# Fitting a nanobody to an HPr phosphocarrier protein

This site poses a mixed chemical problem. Its largely helical surface puts greasy leucine and methionine side chains near histidine, arginine and small polar groups, so a binder has to cover hydrocarbon without stranding buried hydrogen-bond donors and acceptors. The target is an HPr family phosphocarrier protein from Entomospira.

Target sequence: MVHEKVTIIDPIGLHARPTSILVNEAKKYESKMTIRYGEKEASLVAMLKVLALAVAEGAEVEISAEGSDEEDALKGVIAVMKSNNLI

Starting nanobody: QVQLVESGGGLVQAGGSLRLSCAASGSNFSTDFYGWYRQAPGKQRELVAAIDSDGDTAYADSVKGRFTISRDNAKNTVYLQMNSLKPGDTAVYYCNLLESSRGYHDDYWGQGTQVTVSS

In silico complex, binder last:
Amino acid sequence: MVHEKVTIIDPIGLHARPTSILVNEAKKYESKMTIRYGEKEASLVAMLKVLALAVAEGAEVEISAEGSDEEDALKGVIAVMKSNNLI
Amino acid sequence: QVQLVESGGGLVQAGGSLRLSCAASGSNFSTDFYGWYRQAPGKQRELVAAIDSDGDTAYADSVKGRFTISRDNAKNTVYLQMNSLKPGDTAVYYCNLLESSRGYHDDYWGQGTQVTVSS
């Protein structure tokens, strides 16, 4: 399992657009991917559950991947977050 | 293109109920995901409730058990039933297109509808 903590800088947080970007990228990989915010977590393939985390601007979250392609999965999701100015 | 028009807001006493409506046009409504957000003065806009094309729902913890999101595909309309309202629910409520079959379009917000809950 690999993981990385990131801080959300989008002014509205993980609203519909940023959440869709994460979910669509996570679906490309075989690894199980999760996002953790405080005591809550959600699968990165479950868009409504990620939205329900209510991640705001400035929130620290942890992205995790576990599986055969876990390093590529984490790298890919983090890259998409950076290129879309989410972190 | 896609237009979302919120209605049903107003002034209500604490403990009361309101039903908000979001009329959608220009979208493929039956396959789209919708959400309700709210924004109080000086606060960030926050998710209240969301519904997918299959009718599965998610809610913010602050409204769970009191608010119900629903959809009527025949009327291209999303509803938010708000029960047991509290002064802390006072905000402008916005409907949002969360996911579209034609691509992602979270720039589709209406003007919002004001909900004011008096103590």

Numbering runs sequentially along each chain, not by an antibody scheme. All structures and outcomes are computed rather than measured, with each effect drawn from comparing predicted interfaces. Every substitution is made in the binder, on the best design so far, called the incumbent.

## Round 1: positions 98, 104 and 106

CDR3 takes L to R at position 98, Y to F at 104 and D to I at 106. The starting design has no reliable placement on the target, so its contacts are unknown. Relative to this incumbent, the set is predicted to be detrimental to binding. The variant is also unplaced, and no single substitution can be blamed.

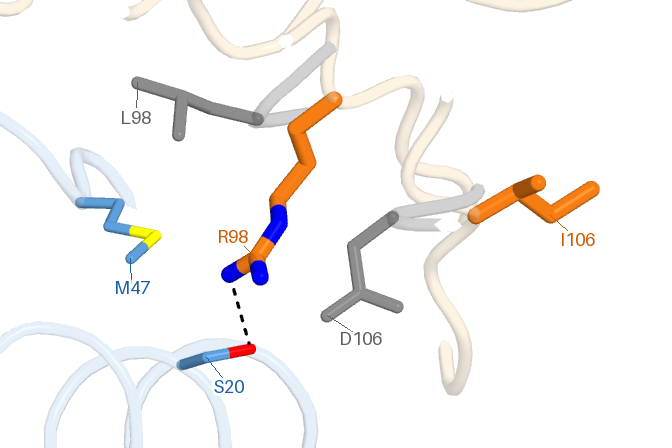
L to R at 98 and D to I at 106 near target S20 and M47, with the old binder overlaid on the new pose, old side chains gray, new ones orange and target residues blue. The close-ups each come from a single predicted structure, whose polar contacts are dashed; the text counts only contacts that most of the models share.

## Round 2: position 58

A to W at position 58 replaces a CDR2 methyl group with a bulky indole. Our model suggests that this hinders recognition of the target. Crowding is conceivable, but there is no trustworthy pose to show it.

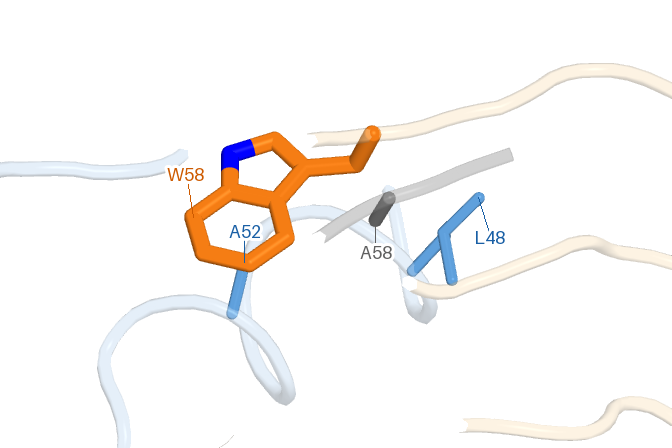
A to W at 58, with target L48 and A52.

## Round 3: position 56

D to L at position 56 trades a CDR2 charge for hydrocarbon. Predicted affinity decreases against the incumbent, with no dependable contacts to explain why.

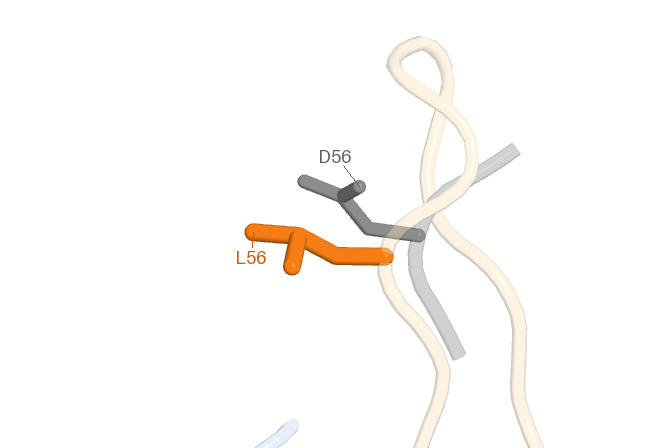
D to L at 56, with no target residue close enough to draw.

## Round 4: positions 52, 56 and 99

D to L at position 52, D to Y at 56 and E to F at 99 remove three acids from CDR2 and CDR3. Placed in the incumbent, they seem unfavorable to modelled binding. The added hydrophobic surface does not settle the docking.

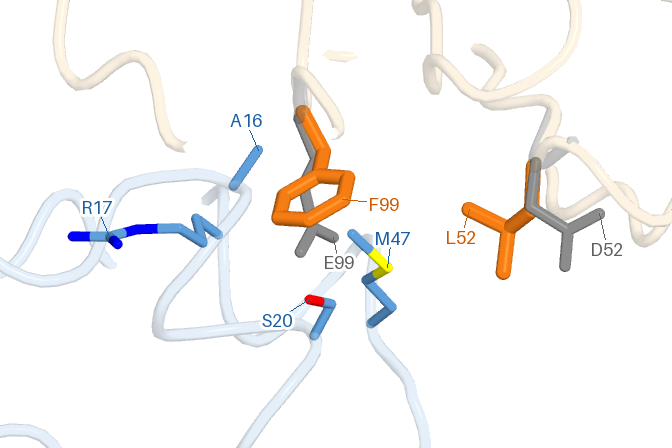
E to F at 99 and D to L at 52, old binder overlaid, with target A16, R17, S20 and M47.

## Round 5: position 51

I to V at position 51 shortens a CDR2 side chain by one carbon. The variant's predicted affinity is about the same as the incumbent's. That suits so conservative a change, which is not kept.

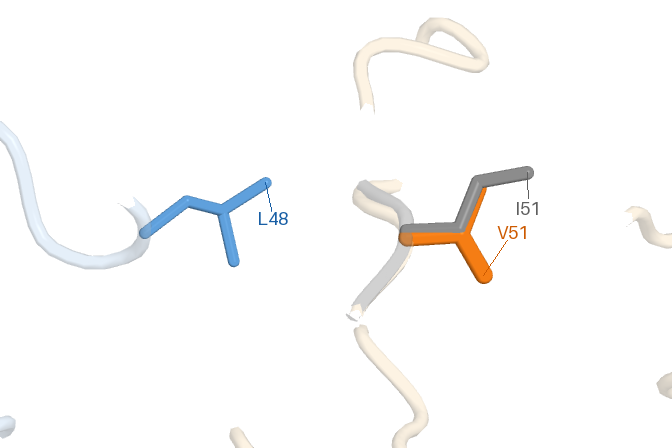
I to V at 51, with target L48.

## Round 6: position 104

Y to V at position 104 removes an aromatic ring from CDR3. This is predicted to be roughly neutral for binding and is not carried forward. V104 makes no persistent target contact, suggesting that little depends on this side chain.

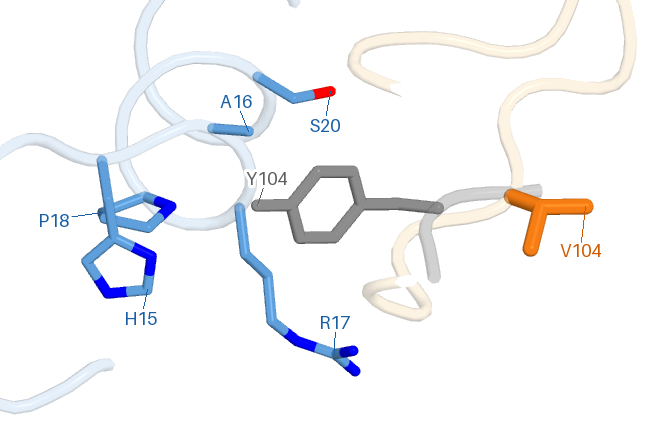
Y to V at 104, with target H15, A16, R17, P18 and S20.

## Round 7: position 33

F to P at position 33 swaps a CDR1 aromatic for a residue that restricts the backbone. Our model suggests that recognition is essentially unaffected. Placement remains uncertain, and the incumbent stays.

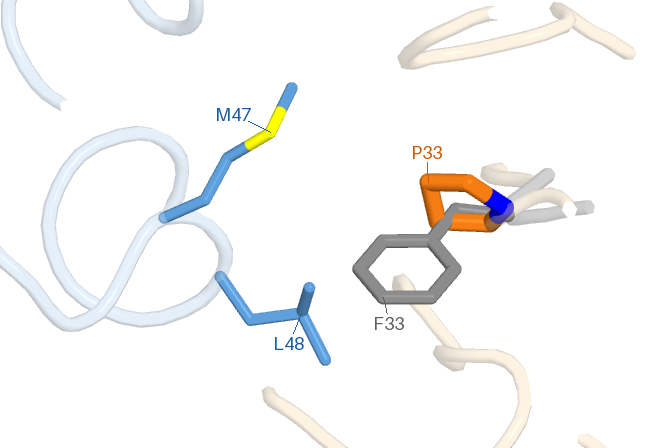
F to P at 33, with target M47 and L48.

## Round 8: positions 33, 52 and 58

This round combines F to E at position 33, D to S at 52 and A to T at 58. Computed affinity decreases relative to the incumbent. No reliable structure points to a cause.

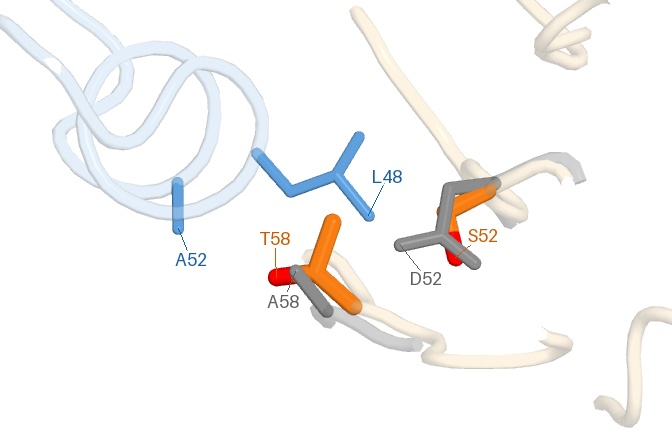
A to T at 58 and D to S at 52, with target L48 and A52.

## Round 9: positions 33, 52 and 96

F to W at position 33, D to S at 52 and N to D at 96 alter all three CDRs. Together they seem unfavorable to predicted binding. Docking is unresolved, and their separate effects are unknown.

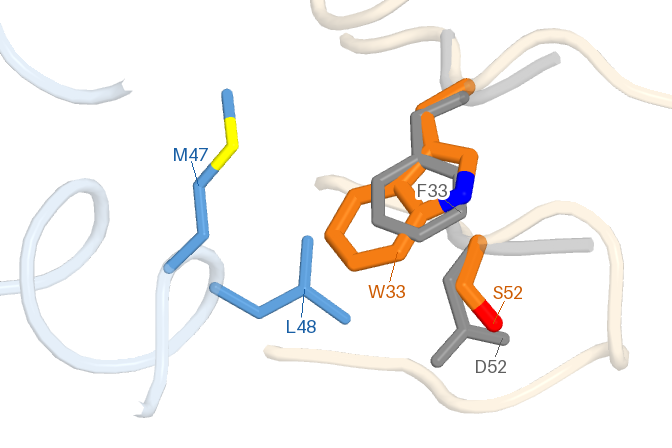
F to W at 33 and D to S at 52, with target M47 and L48.

## Round 10: position 33

F to D at position 33 puts a small acid in place of the ring. Modelled affinity appears about the same, so F33 stays. A binder without a settled pose may simply have little packing to lose here.

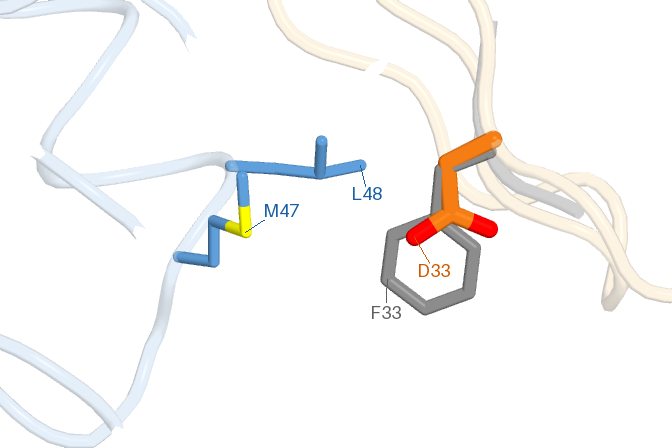
F to D at 33, with target M47 and L48.

## Round 11: position 56

D to I at position 56 introduces a beta-branched hydrophobe. Relative to the incumbent, it is expected to be detrimental to binding. This echoes leucine at the same position, again without a structural explanation.

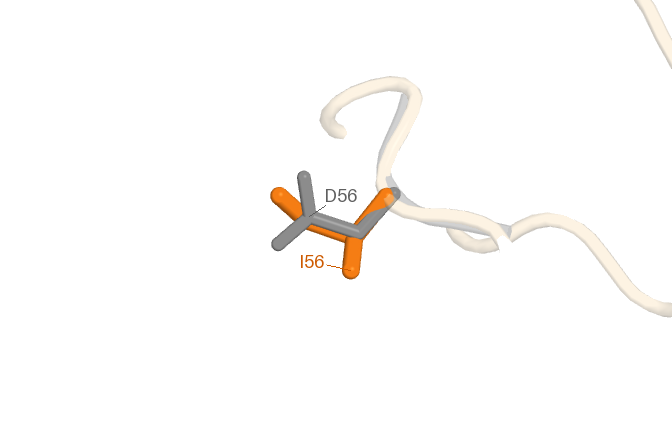
D to I at 56, with no target residue within drawing range.

## Round 12: positions 33, 57 and 104

The substitutions are F to V at position 33, T to S at 57 and Y to E at 104. Our model suggests little effect on recognition, and the starting design remains the incumbent. V33 and S57 only graze target L48 while E104 finds no lasting partner, so they probably add little interface.

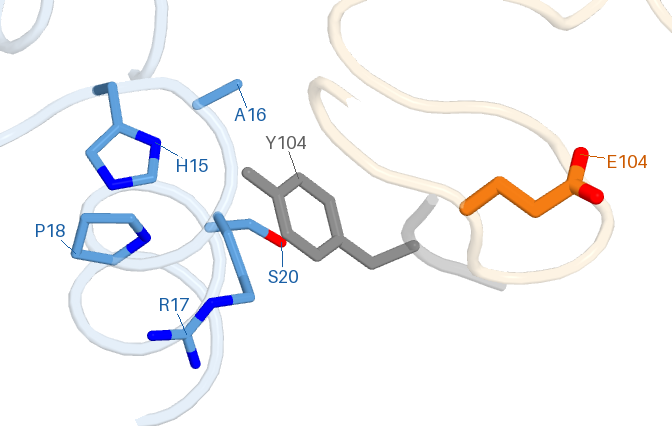
Y to E at 104, with target H15, A16, R17, P18 and S20.

## Round 13: position 105

H to F at position 105 replaces a polar CDR3 ring, whose contacts are unknown, with a nonpolar one. Predicted affinity increases greatly, and this variant becomes the incumbent.

F105 rests against target S20 and N24, and its backbone hydrogen-bonds to target R17. Phenylalanine sheds water more easily than histidine, so it plausibly lies more readily against this helix and holds the loop in place. As the only substitution, it gets the credit.

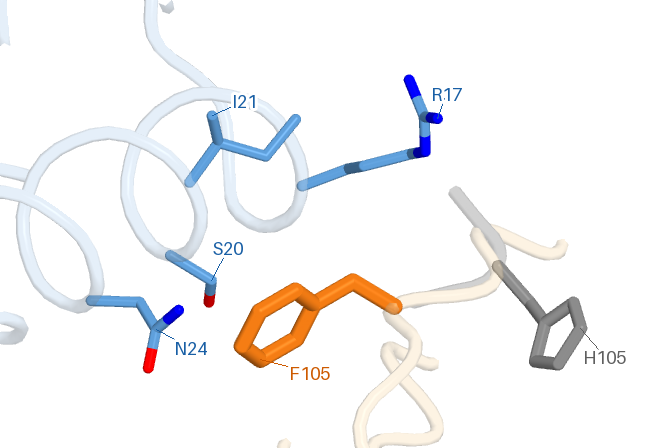
H to F at 105, old binder overlaid, with target R17, S20, I21 and N24.

## Round 14: position 96

N to V at position 96 changes a CDR3 residue that just brushes target A16. In the incumbent, it seems strongly unfavorable to predicted binding.

V96 has no steady partner, and the pose shifts. Binder A50 now meets target L48, binder E99 meets target M47, and the backbone of binder T57 bonds to target K49. Meanwhile, binder F33 leaves target L51, and binder Y37 loses both its packing against target H15 and its hydrogen bond to the A16 backbone. N96 may therefore support the binding geometry despite making little contact itself.

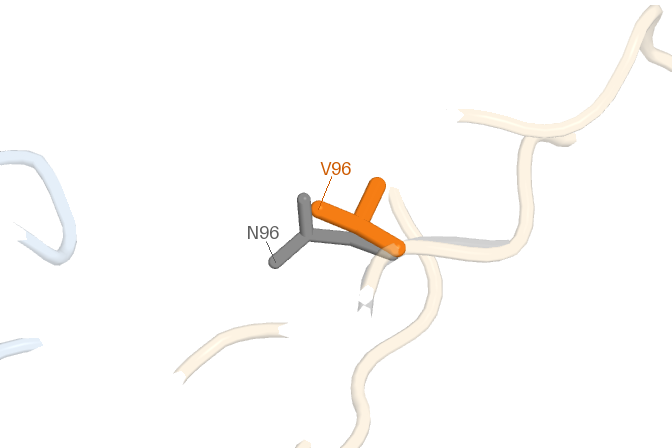
N to V at 96, old binder overlaid, with no target residue near enough to show.

## Round 15: positions 33, 58 and 105

The substitutions are F to H at position 33, A to G at 58 and F to N at 105. In the incumbent, F33 contacts target A16, M47, L48 and L51, A58 touches target L48, and F105 covers target S20 and N24 while bonding to R17 through its backbone.

The variant's computed affinity is far lower, and it has no dependable pose. Stripping nonpolar packing from all three loops is the likely cause, though the shares cannot be separated.

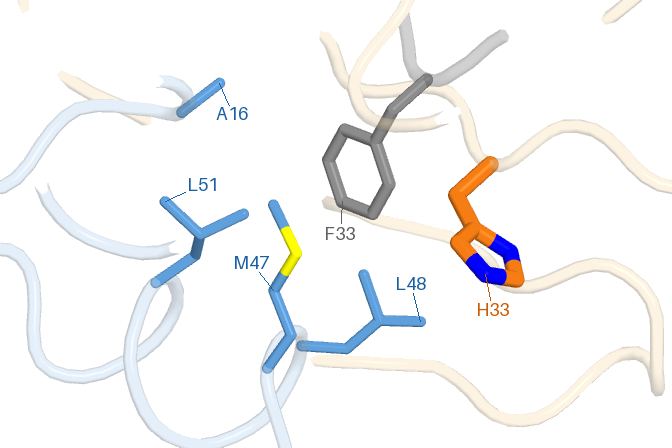
F to H at 33, with target A16, M47, L48 and L51.

## Round 16: position 107

D to E at position 107 lengthens a CDR3 acid that hydrogen-bonds to target H15 and leans on R17. This is predicted to be beneficial for binding, and E107 joins F105 in the incumbent.

E107 keeps both contacts and adds hydrogen bonds to the backbone of target A16 and R17. The extra methylene probably lets the carboxylate reach free NH groups at the start of the helix, a good site for negative charge. That apparently outweighs losing the bond from binder Q44 to the target E57 backbone and the packing of binder W109 against target H15.

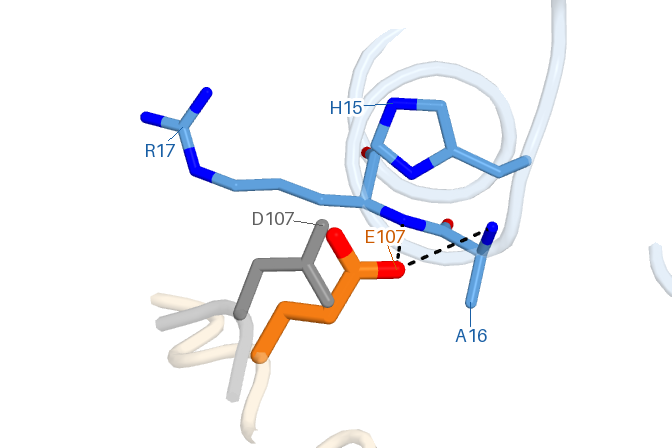
D to E at 107, with target H15, A16 and R17.

## Round 17: positions 56, 59 and 105

This round makes D to Y at position 56, Y to W at 59 and F to L at 105. Beforehand, D56 and Y59 skim target L48 and A52 respectively, and F105 lies against target S20 and N24. Our model suggests that recognition hardly changes, so the incumbent stays.

Y56 and W59 remain peripheral. L105 contacts target S20 and I21, with a backbone hydrogen bond to R17. Position 105 may thus need hydrophobic bulk more than aromaticity, although leucine is not tested alone.

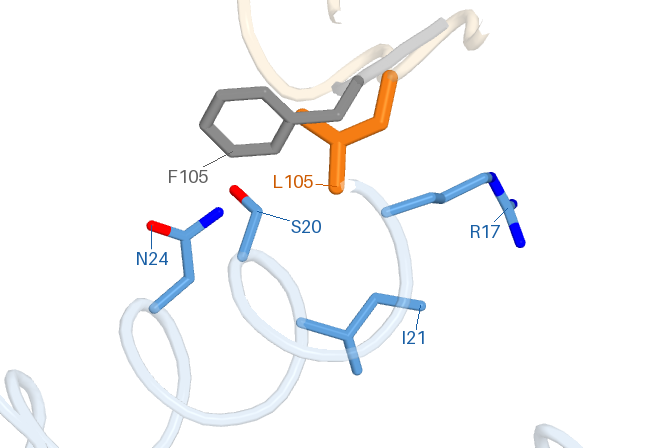
F to L at 105, with target R17, S20, I21 and N24.

## Round 18: positions 34, 100 and 104

Y to L at position 34 in CDR1 accompanies S to R at 100 and Y to E at 104 in CDR3. None of the old residues consistently touches the target. The set seems favorable to predicted binding and is kept.

The new residues make no consistent target contact either, so contacts do not explain the gain. Loop shape or electrostatics could contribute, but no individual substitution can be credited.

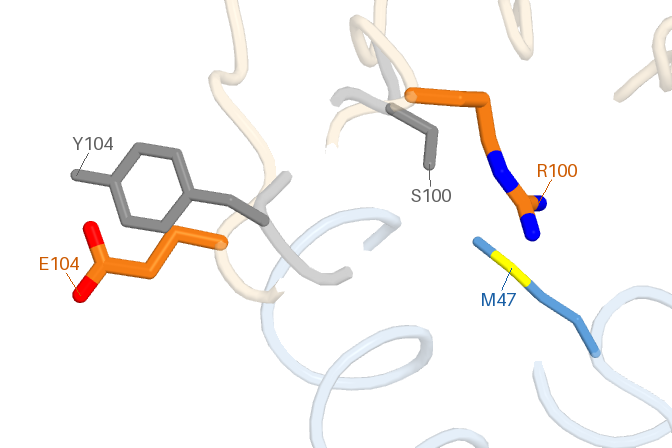
S to R at 100 and Y to E at 104, with target M47.

## What this target wants

The best design carries L34, R100, E104, F105 and E107, and is predicted to bind far better than the start, with a confidently modelled interface.

Final sequence: QVQLVESGGGLVQAGGSLRLSCAASGSNFSTDFLGWYRQAPGKQRELVAAIDSDGDTAYADSVKGRFTISRDNAKNTVYLQMNSLKPGDTAVYYCNLLERSRGEFDEYWGQGTQVTVSS

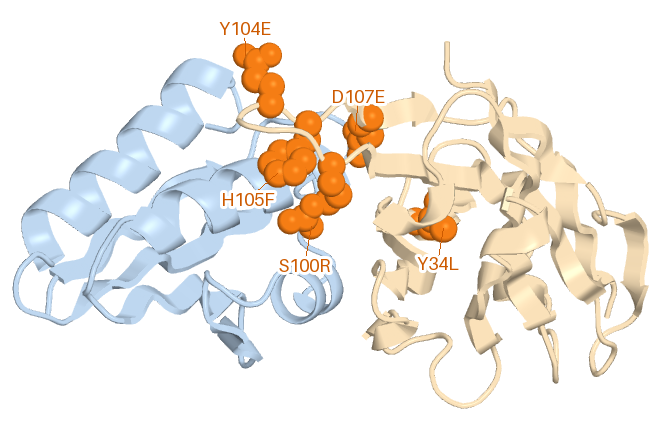
The final complex, with the target pale blue, the binder pale orange and side chains that differ from the start as orange spheres.

In CDR3, the predictions favor a hydrophobic side chain at 105 against target S20 and N24, with phenylalanine best supported. At 107 they favor glutamate, long enough to reach target H15 and the backbone of A16 and R17. Binder L98 adds packing against those last two residues.

The target's greasy M47, L48 and L51 patch is covered by binder F33, helped by L47, D52 and A58. The framework contributes further: Y37 engages target H15 and A16, R45 and W109 rest on target I12, Q44 hydrogen-bonds to target E57, and D61 forms a salt bridge with target K40. These framework roles are modelled but untested by substitution.

The predictions argue against valine at 96 and against removing nonpolar packing at 33, 58 and 105 together. In the starting background, they also disfavor tryptophan at 58 and leucine or isoleucine at 56. Overall, they favor hydrocarbon where it has a surface to rest on, and an acid that can reach its hydrogen-bond partners.